The target is a DUF3368 domain-containing protein from Prosthecobacter, or possibly one domain of it: MLVISDTSPLTALLLAGRESLLRQIFDRVVVPPAVQRELLCAHDELPAWIEIVPPSAIPSSVSEAGLDPGETEAISLALDLHPDAVLMDERLGRKLAVKHGLKVTGLLGLLVMARQRNLIGAVRPLIQEMIASGNCWFDQALLDTVCKSVGEEWS

The starting design is a 91-residue minibinder: QSLSLSSENRQRLFNILIEQVKRNPDAVEDVLDKFDLIGNPDAMEAFAERFGREPFPDEVFDKFLEVLRDYMSEESFEEAERRFRRERRRQ

The two are predicted to dock like this:
Amino acid sequence: MLVISDTSPLTALLLAGRESLLRQIFDRVVVPPAVQRELLCAHDELPAWIEIVPPSAIPSSVSEAGLDPGETEAISLALDLHPDAVLMDERLGRKLAVKHGLKVTGLLGLLVMARQRNLIGAVRPLIQEMIASGNCWFDQALLDTVCKSVGEEWS
Amino acid sequence: QSLSLSSENRQRLFNILIEQVKRNPDAVEDVLDKFDLIGNPDAMEAFAERFGREPFPDEVFDKFLEVLRDYMSEESFEEAERRFRRERRRQ
Repeated sequence: MLVISDTSPLTALLLAGRESLLRQIFDRVVVPPAVQRELLCAHDELPAWIEIVPPSAIPSSVSEAGLDPGETEAISLALDLHPDAVLMDERLGRKLAVKHGLKVTGLLGLLVMARQRNLIGAVRPLIQEMIASGNCWFDQALLDTVCKSVGEEWS
Repeated sequence: QSLSLSSENRQRLFNILIEQVKRNPDAVEDVLDKFDLIGNPDAMEAFAERFGREPFPDEVFDKFLEVLRDYMSEESFEEAERRFRRERRRQ
């Protein structure tokens, strides 16, 4: 399985030391150059198993959507490669990707999937670690829904 | 099978989100946004099918479709809308 990742969900995994969940779910993890550059602003290096692949072109429908460079390149690259998922949390970017027929998931969707595969024992402690790392924030109702979906309770 | 996880956990999520709309129809957009954030790539179409079988008032159902348009591909949405409107007219 192939995933193309945007910056923010991958940063959250890296800061929590849980990026290996991506390898346990996907055979290939790819980011475009703009995402690589954004990640290297916060991290000294990236895992060697992350492939860097530039998009062949940036369609006008994507370049004109007002997304940041990482999102723009991630969607454009996904149109080239047709991955099994695009990992992206930004709302407008996700909707644009879906309108183009791309399969999109976010950080919380990835954690729910990891729990359902028994790759983690619970989602709640991991979400708490990511919040404590200072790069994630989620509203209470969303956290309640996520935890209940896997038989847990947030509060 | 990418992201093909336990159907029981998917149905639990669907039931939670459907119950939220039953209790507060004005929350349709927030419900779809939550599902989108915690769903998997193929799950949104399956959720729409589950929602479409619920006996919501026409106003709630029409609001759901209006919002859902932004969470599916154009092709998938058009097919789902045609199917759901056809089925509701025949009930």

The site has a basic side, with target Arg91, Arg94, Lys95, Lys99 and Lys103, and a more hydrophobic side around target Leu108, Leu142, Thr145 and Val146. The binder's second helix reaches both, offering acidic side chains to the arginines and Ile38 to the hydrophobic patch. Its N-terminal loop and first helix run past target Phe26, Met113, Gln116 and Ser149, while its third and fourth helices meet the lysines.

All structures and binding effects here are computed estimates, and none has been tested experimentally. Each design is built on, and compared with, the best one so far, called the working design.

## Design 1: positions 3, 29 and 39

Aspartate in place of Leu3, with leucine in place of both Glu29 and Gly39, is predicted to destabilize the complex greatly. The variant has no reliable pose, so any explanation rests on the old contacts. Leu3 lies against target Phe26 and Met113, poor company for a charge. Leucine cannot keep Glu29's salt bridge to target Arg91, and it may crowd the loop where the Gly39 backbone hydrogen-bonds to target Thr105.

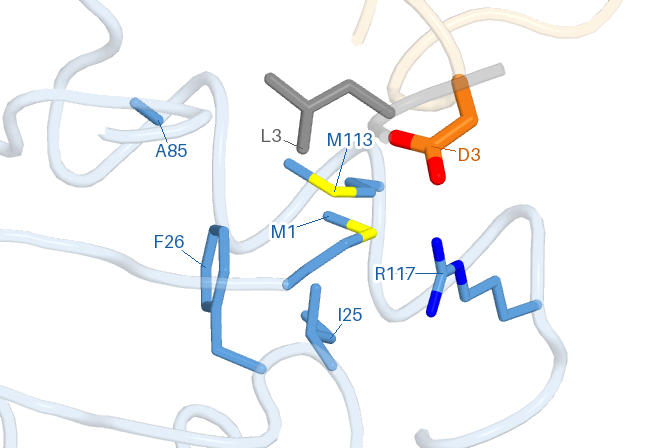
Aspartate in place of Leu3, overlaid on the earlier pose near target Phe26 and Met113, with the old side chain gray, the new one orange and target residues blue. Each close-up shows one of several predicted models, with close polar atoms joined by dashes; some don't hold up in repeat predictions, and the text doesn't count them.

## Design 2: positions 13 and 70

With phenylalanine in place of Leu13 and glutamate in place of Asp70, predicted affinity is lower. Leu13, on the first helix, touches target Ser149, and Asp70, on the fourth, touches target Lys95. The ring may be too bulky, but the binding mode is uncertain and the two effects cannot be separated.

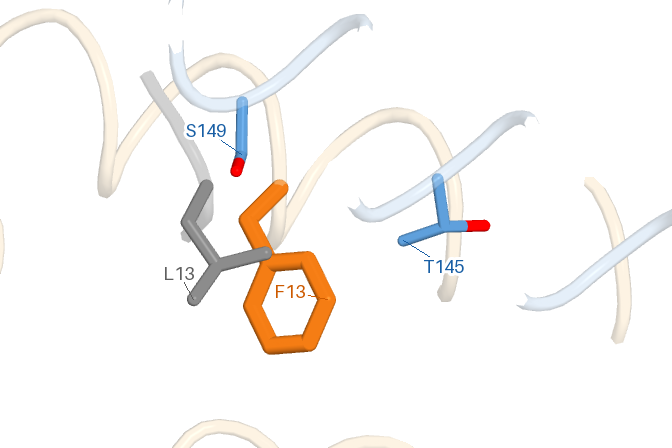
Phenylalanine in place of Leu13, with target Thr145 and Ser149.

## Design 3: positions 34 and 37

Glutamine in place of Lys34 and isoleucine in place of Leu37 are together predicted to destabilize the complex. In the working design, Lys34 rests on target Ala141 and Leu142, while Leu37 touches target Arg94 and makes a backbone hydrogen bond to target Gly109. A beta-branched residue might disturb that close approach, though no dependable pose shows it.

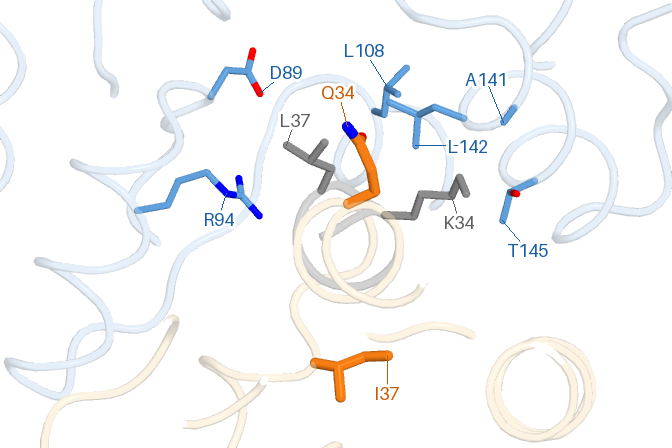
Glutamine in place of Lys34 and isoleucine in place of Leu37, overlaid on the earlier pose near target Arg94, Ala141 and Leu142.

## Design 4: positions 9 and 34

Predicted affinity is much lower with glutamine in place of Asn9 and leucine in place of Lys34. Asn9 meets target Gln116 from the first helix. Leucine looks a reasonable match for target Ala141 and Leu142, so the old contacts do not explain the loss, and the new ones cannot be assigned.

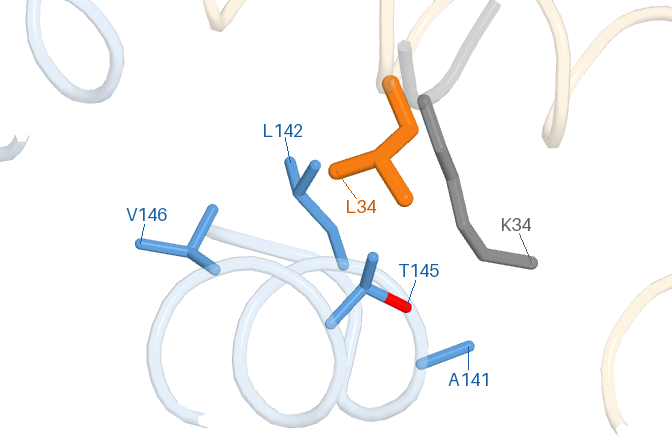
Leucine in place of Lys34, with target Ala141, Leu142 and Thr145.

## Design 5: positions 29 and 34

Alanine in place of Glu29, combined with glutamine in place of Lys34, gives lower predicted affinity. The placement is again uncertain. Alanine cannot form the salt bridge to target Arg91, a plausible cost, although the glutamine may also contribute.

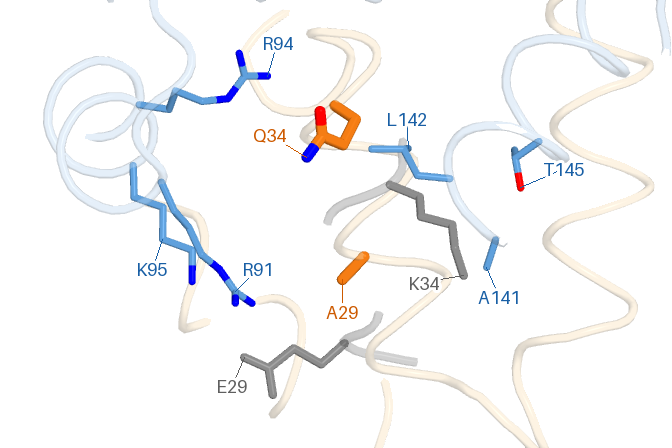
Alanine in place of Glu29 and glutamine in place of Lys34, overlaid on the earlier pose near target Arg91, Ala141 and Leu142.

## Design 6: positions 33 and 37

Glutamine in place of Asp33 and methionine in place of Leu37 leave predicted affinity about the same. Gln33 gives up the salt bridge to target Arg91 and finds no stable partner. Met37 reaches target Leu142, losing the contacts with target Arg94 and Gly109, and binder Asp70 gains a salt bridge to target Lys95. Gains and losses seem to cancel, and the starting sequence remains the working design.

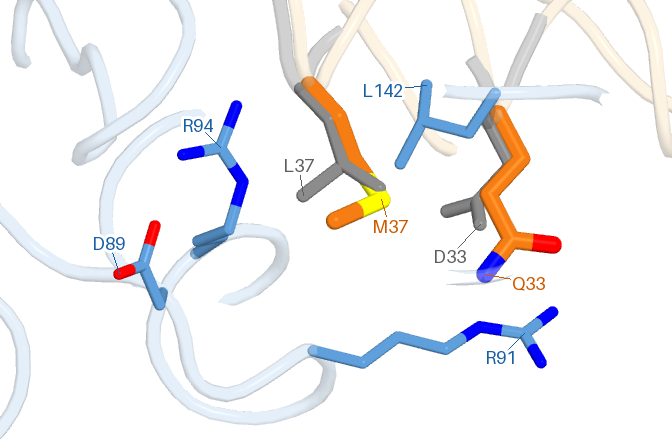
Methionine in place of Leu37 and glutamine in place of Asp33, with target Arg91, Arg94 and Leu142.

## Design 7: positions 34 and 42

Putting phenylalanine in place of both Lys34 and Asp42 is predicted to destabilize the complex. The model cannot settle on a pose. Removing Asp42 from the third helix necessarily breaks its salt bridge to target Lys103, and a rigid ring at 34 may fit poorly against target Ala141 and Leu142.

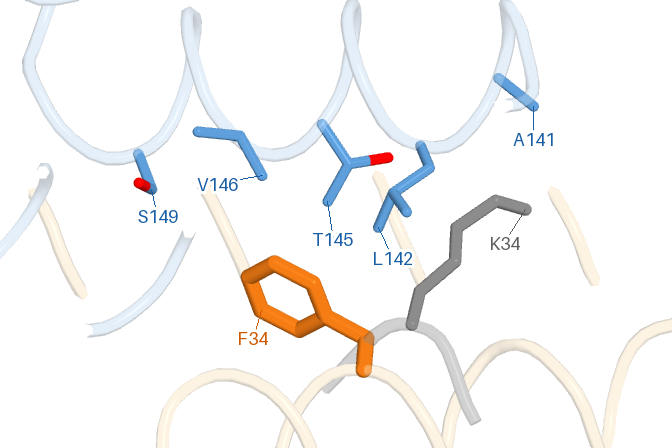
Phenylalanine in place of Lys34, with target Ala141, Leu142 and Thr145.

## Design 8: positions 2 and 71

Histidine in place of Ser2 and alanine in place of Tyr71 lower predicted affinity sharply. Ser2 only grazes target Met1, whereas Tyr71 hydrogen-bonds to target Arg91 and lies along target Lys95. Losing the tyrosine is the likelier cause, an inference made without a trustworthy structure of the variant.

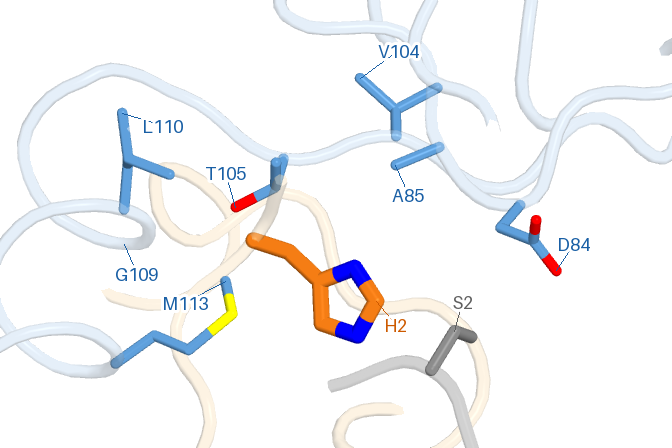
Histidine in place of Ser2, overlaid on the earlier pose near target Asp84, Ala85 and Met113.

## Design 9: positions 29, 42 and 74

Isoleucine in place of Glu29, glutamate in place of Asp42 and aspartate in place of Glu74 are predicted to destabilize the complex. No clear binding mode emerges. The latter two keep their charges, near target Lys103 and at the fringe by target Lys99, so suspicion falls mainly on the lost salt bridge from Glu29 to target Arg91.

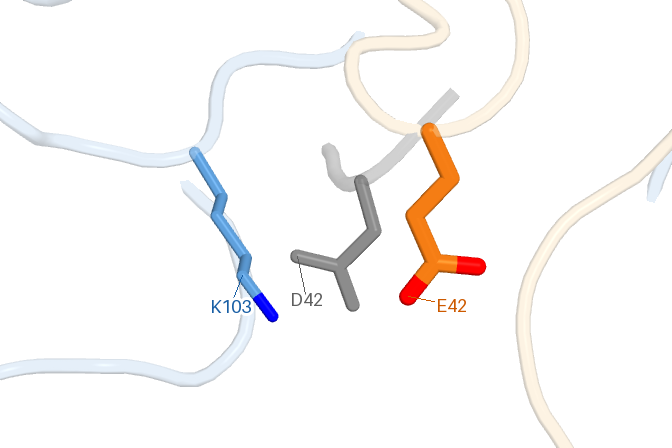
Glutamate in place of Asp42, with target Lys103.

## Design 10: positions 29 and 38

With aspartate in place of Glu29 and asparagine in place of Ile38, predicted affinity falls steeply. The pose is unresolved, but Ile38 normally sits among target Leu108, Thr145 and Val146, where an amide would probably shed water with little compensation. The shorter acid at 29 may also struggle to reach target Arg91.

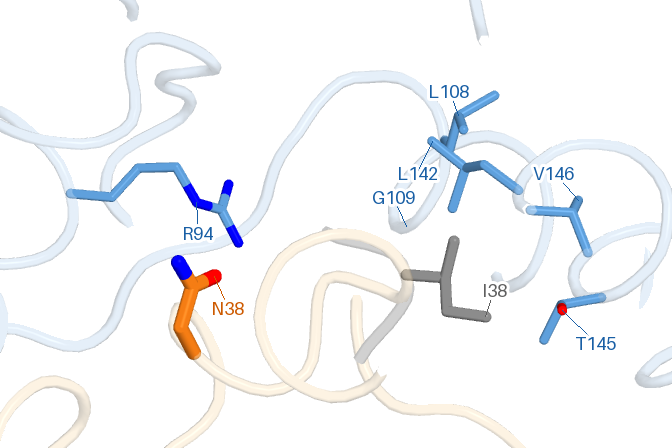
Asparagine in place of Ile38, overlaid on the earlier pose near target Leu108, Thr145 and Val146.

## Design 11: positions 2 and 38

Leucine in place of Ser2 and tyrosine in place of Ile38 yield lower predicted affinity. Position 2 is peripheral, so the tyrosine is the more natural suspect: the patch around target Leu108 and Val146 may lack room for it. The modeled placement is too uncertain to confirm this, and the working design is still the starting sequence.

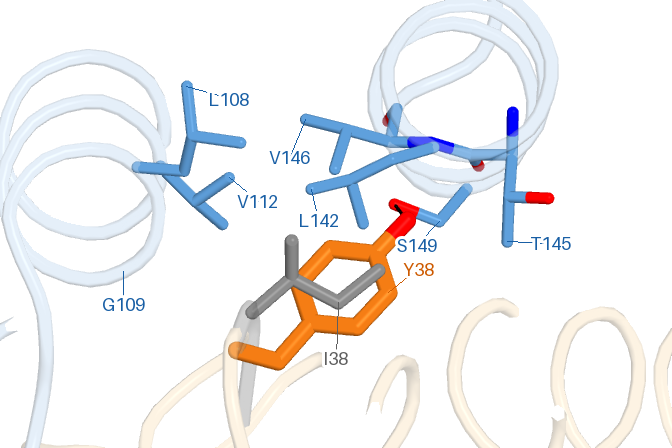
Tyrosine in place of Ile38, with target Leu108, Thr145 and Val146.

## Design 12: positions 69 and 70

Glutamate in place of both Arg69 and Asp70 is predicted to stabilize the complex greatly. Position 69 keeps its backbone hydrogen bond to target Lys99, and Glu70 adds a salt bridge to its contact with target Lys95, while binder Asp33 loses some packing against target Arg91. Reversing the charge at 69 probably suits this lysine-rich surface. Glu70 also appeared in design 2, where predicted affinity fell, so its effect depends on its partner substitution or is outweighed by it. This becomes the working design.

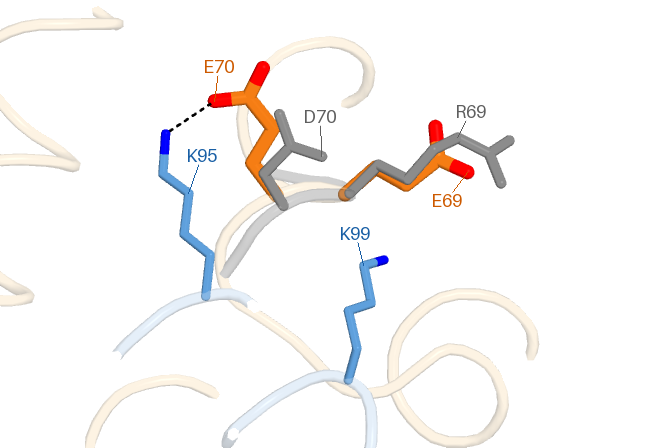
Glutamates in place of Arg69 and Asp70, with target Lys95 and Lys99.

## Design 13: positions 36 and 37

Predicted affinity is higher with leucine in place of Asp36 and tyrosine in place of Leu37. Leu36 trades the salt bridge and backbone hydrogen bond with target Arg94 for hydrophobic contact with target Val98 and Val104. Tyr37 keeps the contact with target Leu142 that Leu37 has in the working design, and extends to target Arg94, Gly106 and Leu108. It hydrogen-bonds to target Asp89 and the backbone of target Leu107, while its own backbone bonds to target Thr105 and Gly106 instead of Gly109.

A ring with a polar tip seems well suited to this mixed pocket, though the gain belongs to the pair. Binder Ser4, Ser6 and Asn9 also pick up hydrogen bonds to target Gln116. Both substitutions are carried forward.

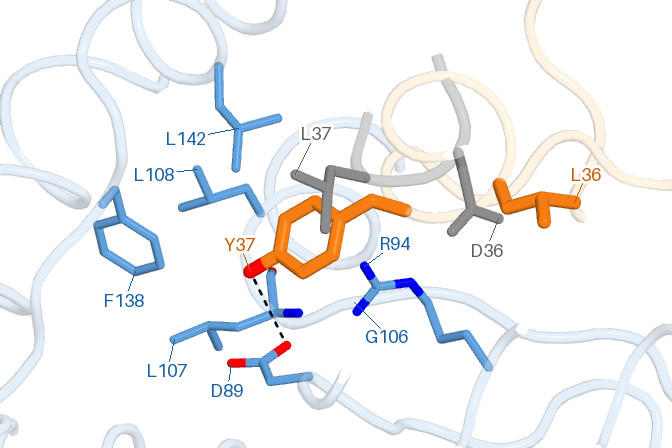
Tyrosine in place of Leu37 and leucine in place of Asp36, with target Asp89, Arg94, Leu107 and Leu142.

## Design 14: positions 6 and 17

Threonine in place of Ser6 and arginine in place of Leu17 are predicted to destabilize the complex severely, and neither is kept. The Ser6 backbone hydrogen-bonds to target Gln116, and Leu17 only brushes target Thr145. These modest contacts hardly explain the loss, and the variant has no convincing pose. Arginine might disrupt the binder's own packing.

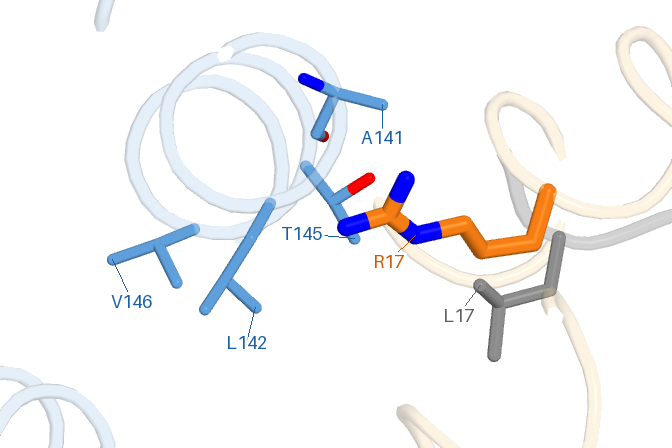
Arginine in place of Leu17, overlaid on the earlier pose near target Leu142 and Thr145.

## Design 15: positions 3, 9 and 34

Isoleucine in place of both Leu3 and Asn9, with glutamine in place of Lys34, is predicted to stabilize the complex. Ile3 keeps the contacts with target Met1, Phe26, Asp84 and Met113 and adds target Ala85. Ile9 exchanges a hydrogen bond to target Gln116 and contact with target Val150 for packing against target Val112, Gln116 and Ser149. Gln34 still rests on target Ala141 and Leu142 but now hydrogen-bonds to target Thr145.

Binder Arg12 gains a hydrogen bond to the backbone of target Ser149, while binder Leu13 leaves that serine and binder Asp30 loses a salt bridge to target Arg91. Gln34 accompanied lower predicted affinity in designs 3 and 5, so it cannot be credited alone. All three substitutions enter the working design.

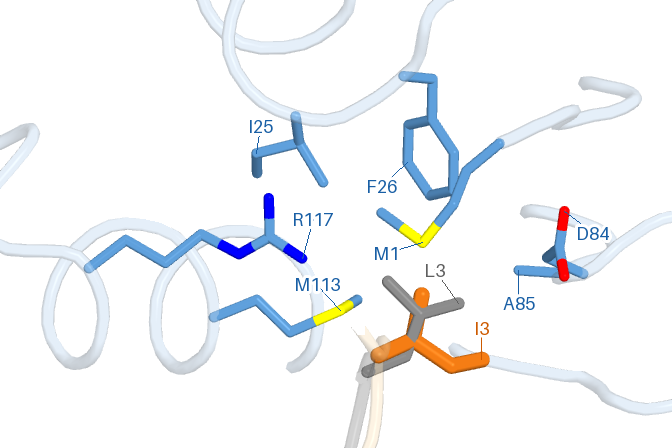
Isoleucine in place of Leu3, with target Met1, Phe26, Ala85 and Met113.

## Design 16: positions 6 and 34

Phenylalanine in place of Ser6 and leucine in place of Gln34 give lower predicted affinity. Phe6 touches target Gln116 without the former backbone hydrogen bond, and Leu34 touches target Leu142 and Thr145 but cannot hydrogen-bond to the threonine. Binder Ile3 slips away from target Phe26 and Asp84, and binder Ser2 loses its backbone bond to target Arg117. New contacts, including a restored salt bridge from binder Asp30 to target Arg91, apparently fail to compensate, and the working design stands.

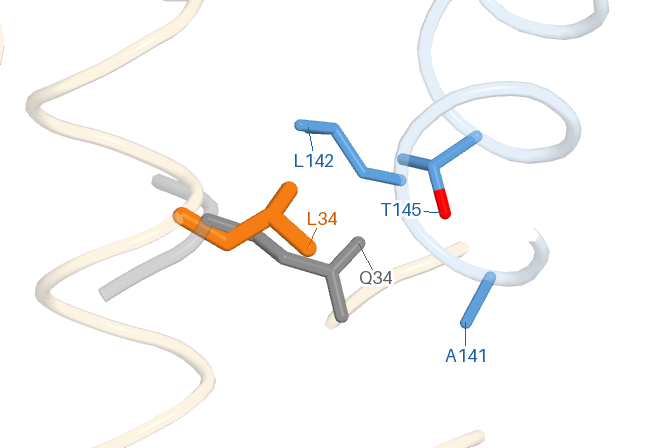
Leucine in place of Gln34, with target Ala141, Leu142 and Thr145.

## Design 17: positions 12 and 36

Predicted affinity is far lower with glutamate in place of Arg12 and glutamine in place of Leu36. Glutamate cannot donate arginine's hydrogen bond to the backbone of target Ser149, and it only skims that residue and target Lys148. Gln36 hydrogen-bonds to target Arg94 and touches target Val104, but abandons target Val98. Binder Ile3, Ser6 and Ile9 also lose contacts, suggesting that the whole N-terminal segment loosens. Both substitutions are discarded.

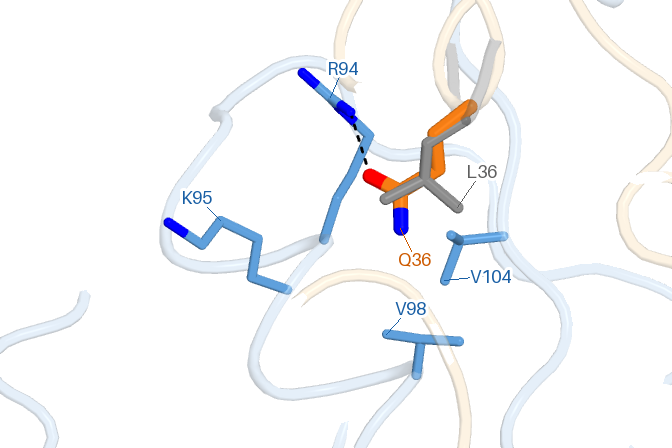
Glutamine in place of Leu36, with target Arg94, Val98 and Val104.

## What the target wants

The best overall is design 15, with a confidently modeled interface and much higher predicted affinity than the start. It carries Ile3, Ile9, Gln34, Leu36, Tyr37, Glu69 and Glu70: QSISLSSEIRQRLFNILIEQVKRNPDAVEDVLDQFLYIGNPDAMEAFAERFGREPFPDEVFDKFLEVLEEYMSEESFEEAERRFRRERRRQ

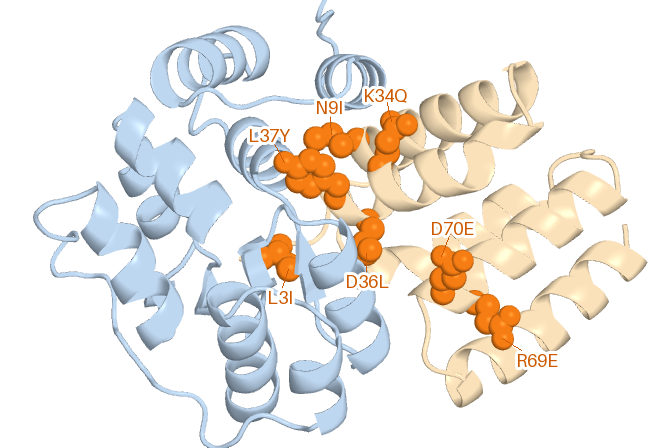
The final complex, with the target pale blue, the binder pale orange and the side chains that differ from the start as orange spheres.

Because the substitutions came in groups, the preferences at single positions are inferences. The predictions favor a second helix with tyrosine at 37, reaching target Asp89 and the backbone around target Gly106, flanked by aliphatic residues: Leu36 against target Val98, and Ile38 against target Leu142, Thr145 and Val146. At 34 they favor glutamine in the final setting, where it both packs and hydrogen-bonds to target Thr145.

Along the basic side they favor acids: Glu29 for target Arg91, Asp42 for target Lys103, and Glu69 and Glu70 by target Lys99 and Lys95, with Tyr71 alongside. Toward the N-terminus they favor isoleucine at 3 and 9, against target Phe26, Met113 and Val112, with a small Ser6 by target Gln116 and Arg12 bonding to the backbone of target Ser149.

The changes to avoid, all seen in designs with lower predicted affinity, are any replacement of Glu29, an amide or aromatic ring at 38, leucine or phenylalanine at 34, an acid at 3 or 12, a larger residue at 6, and loss of the ring at 71.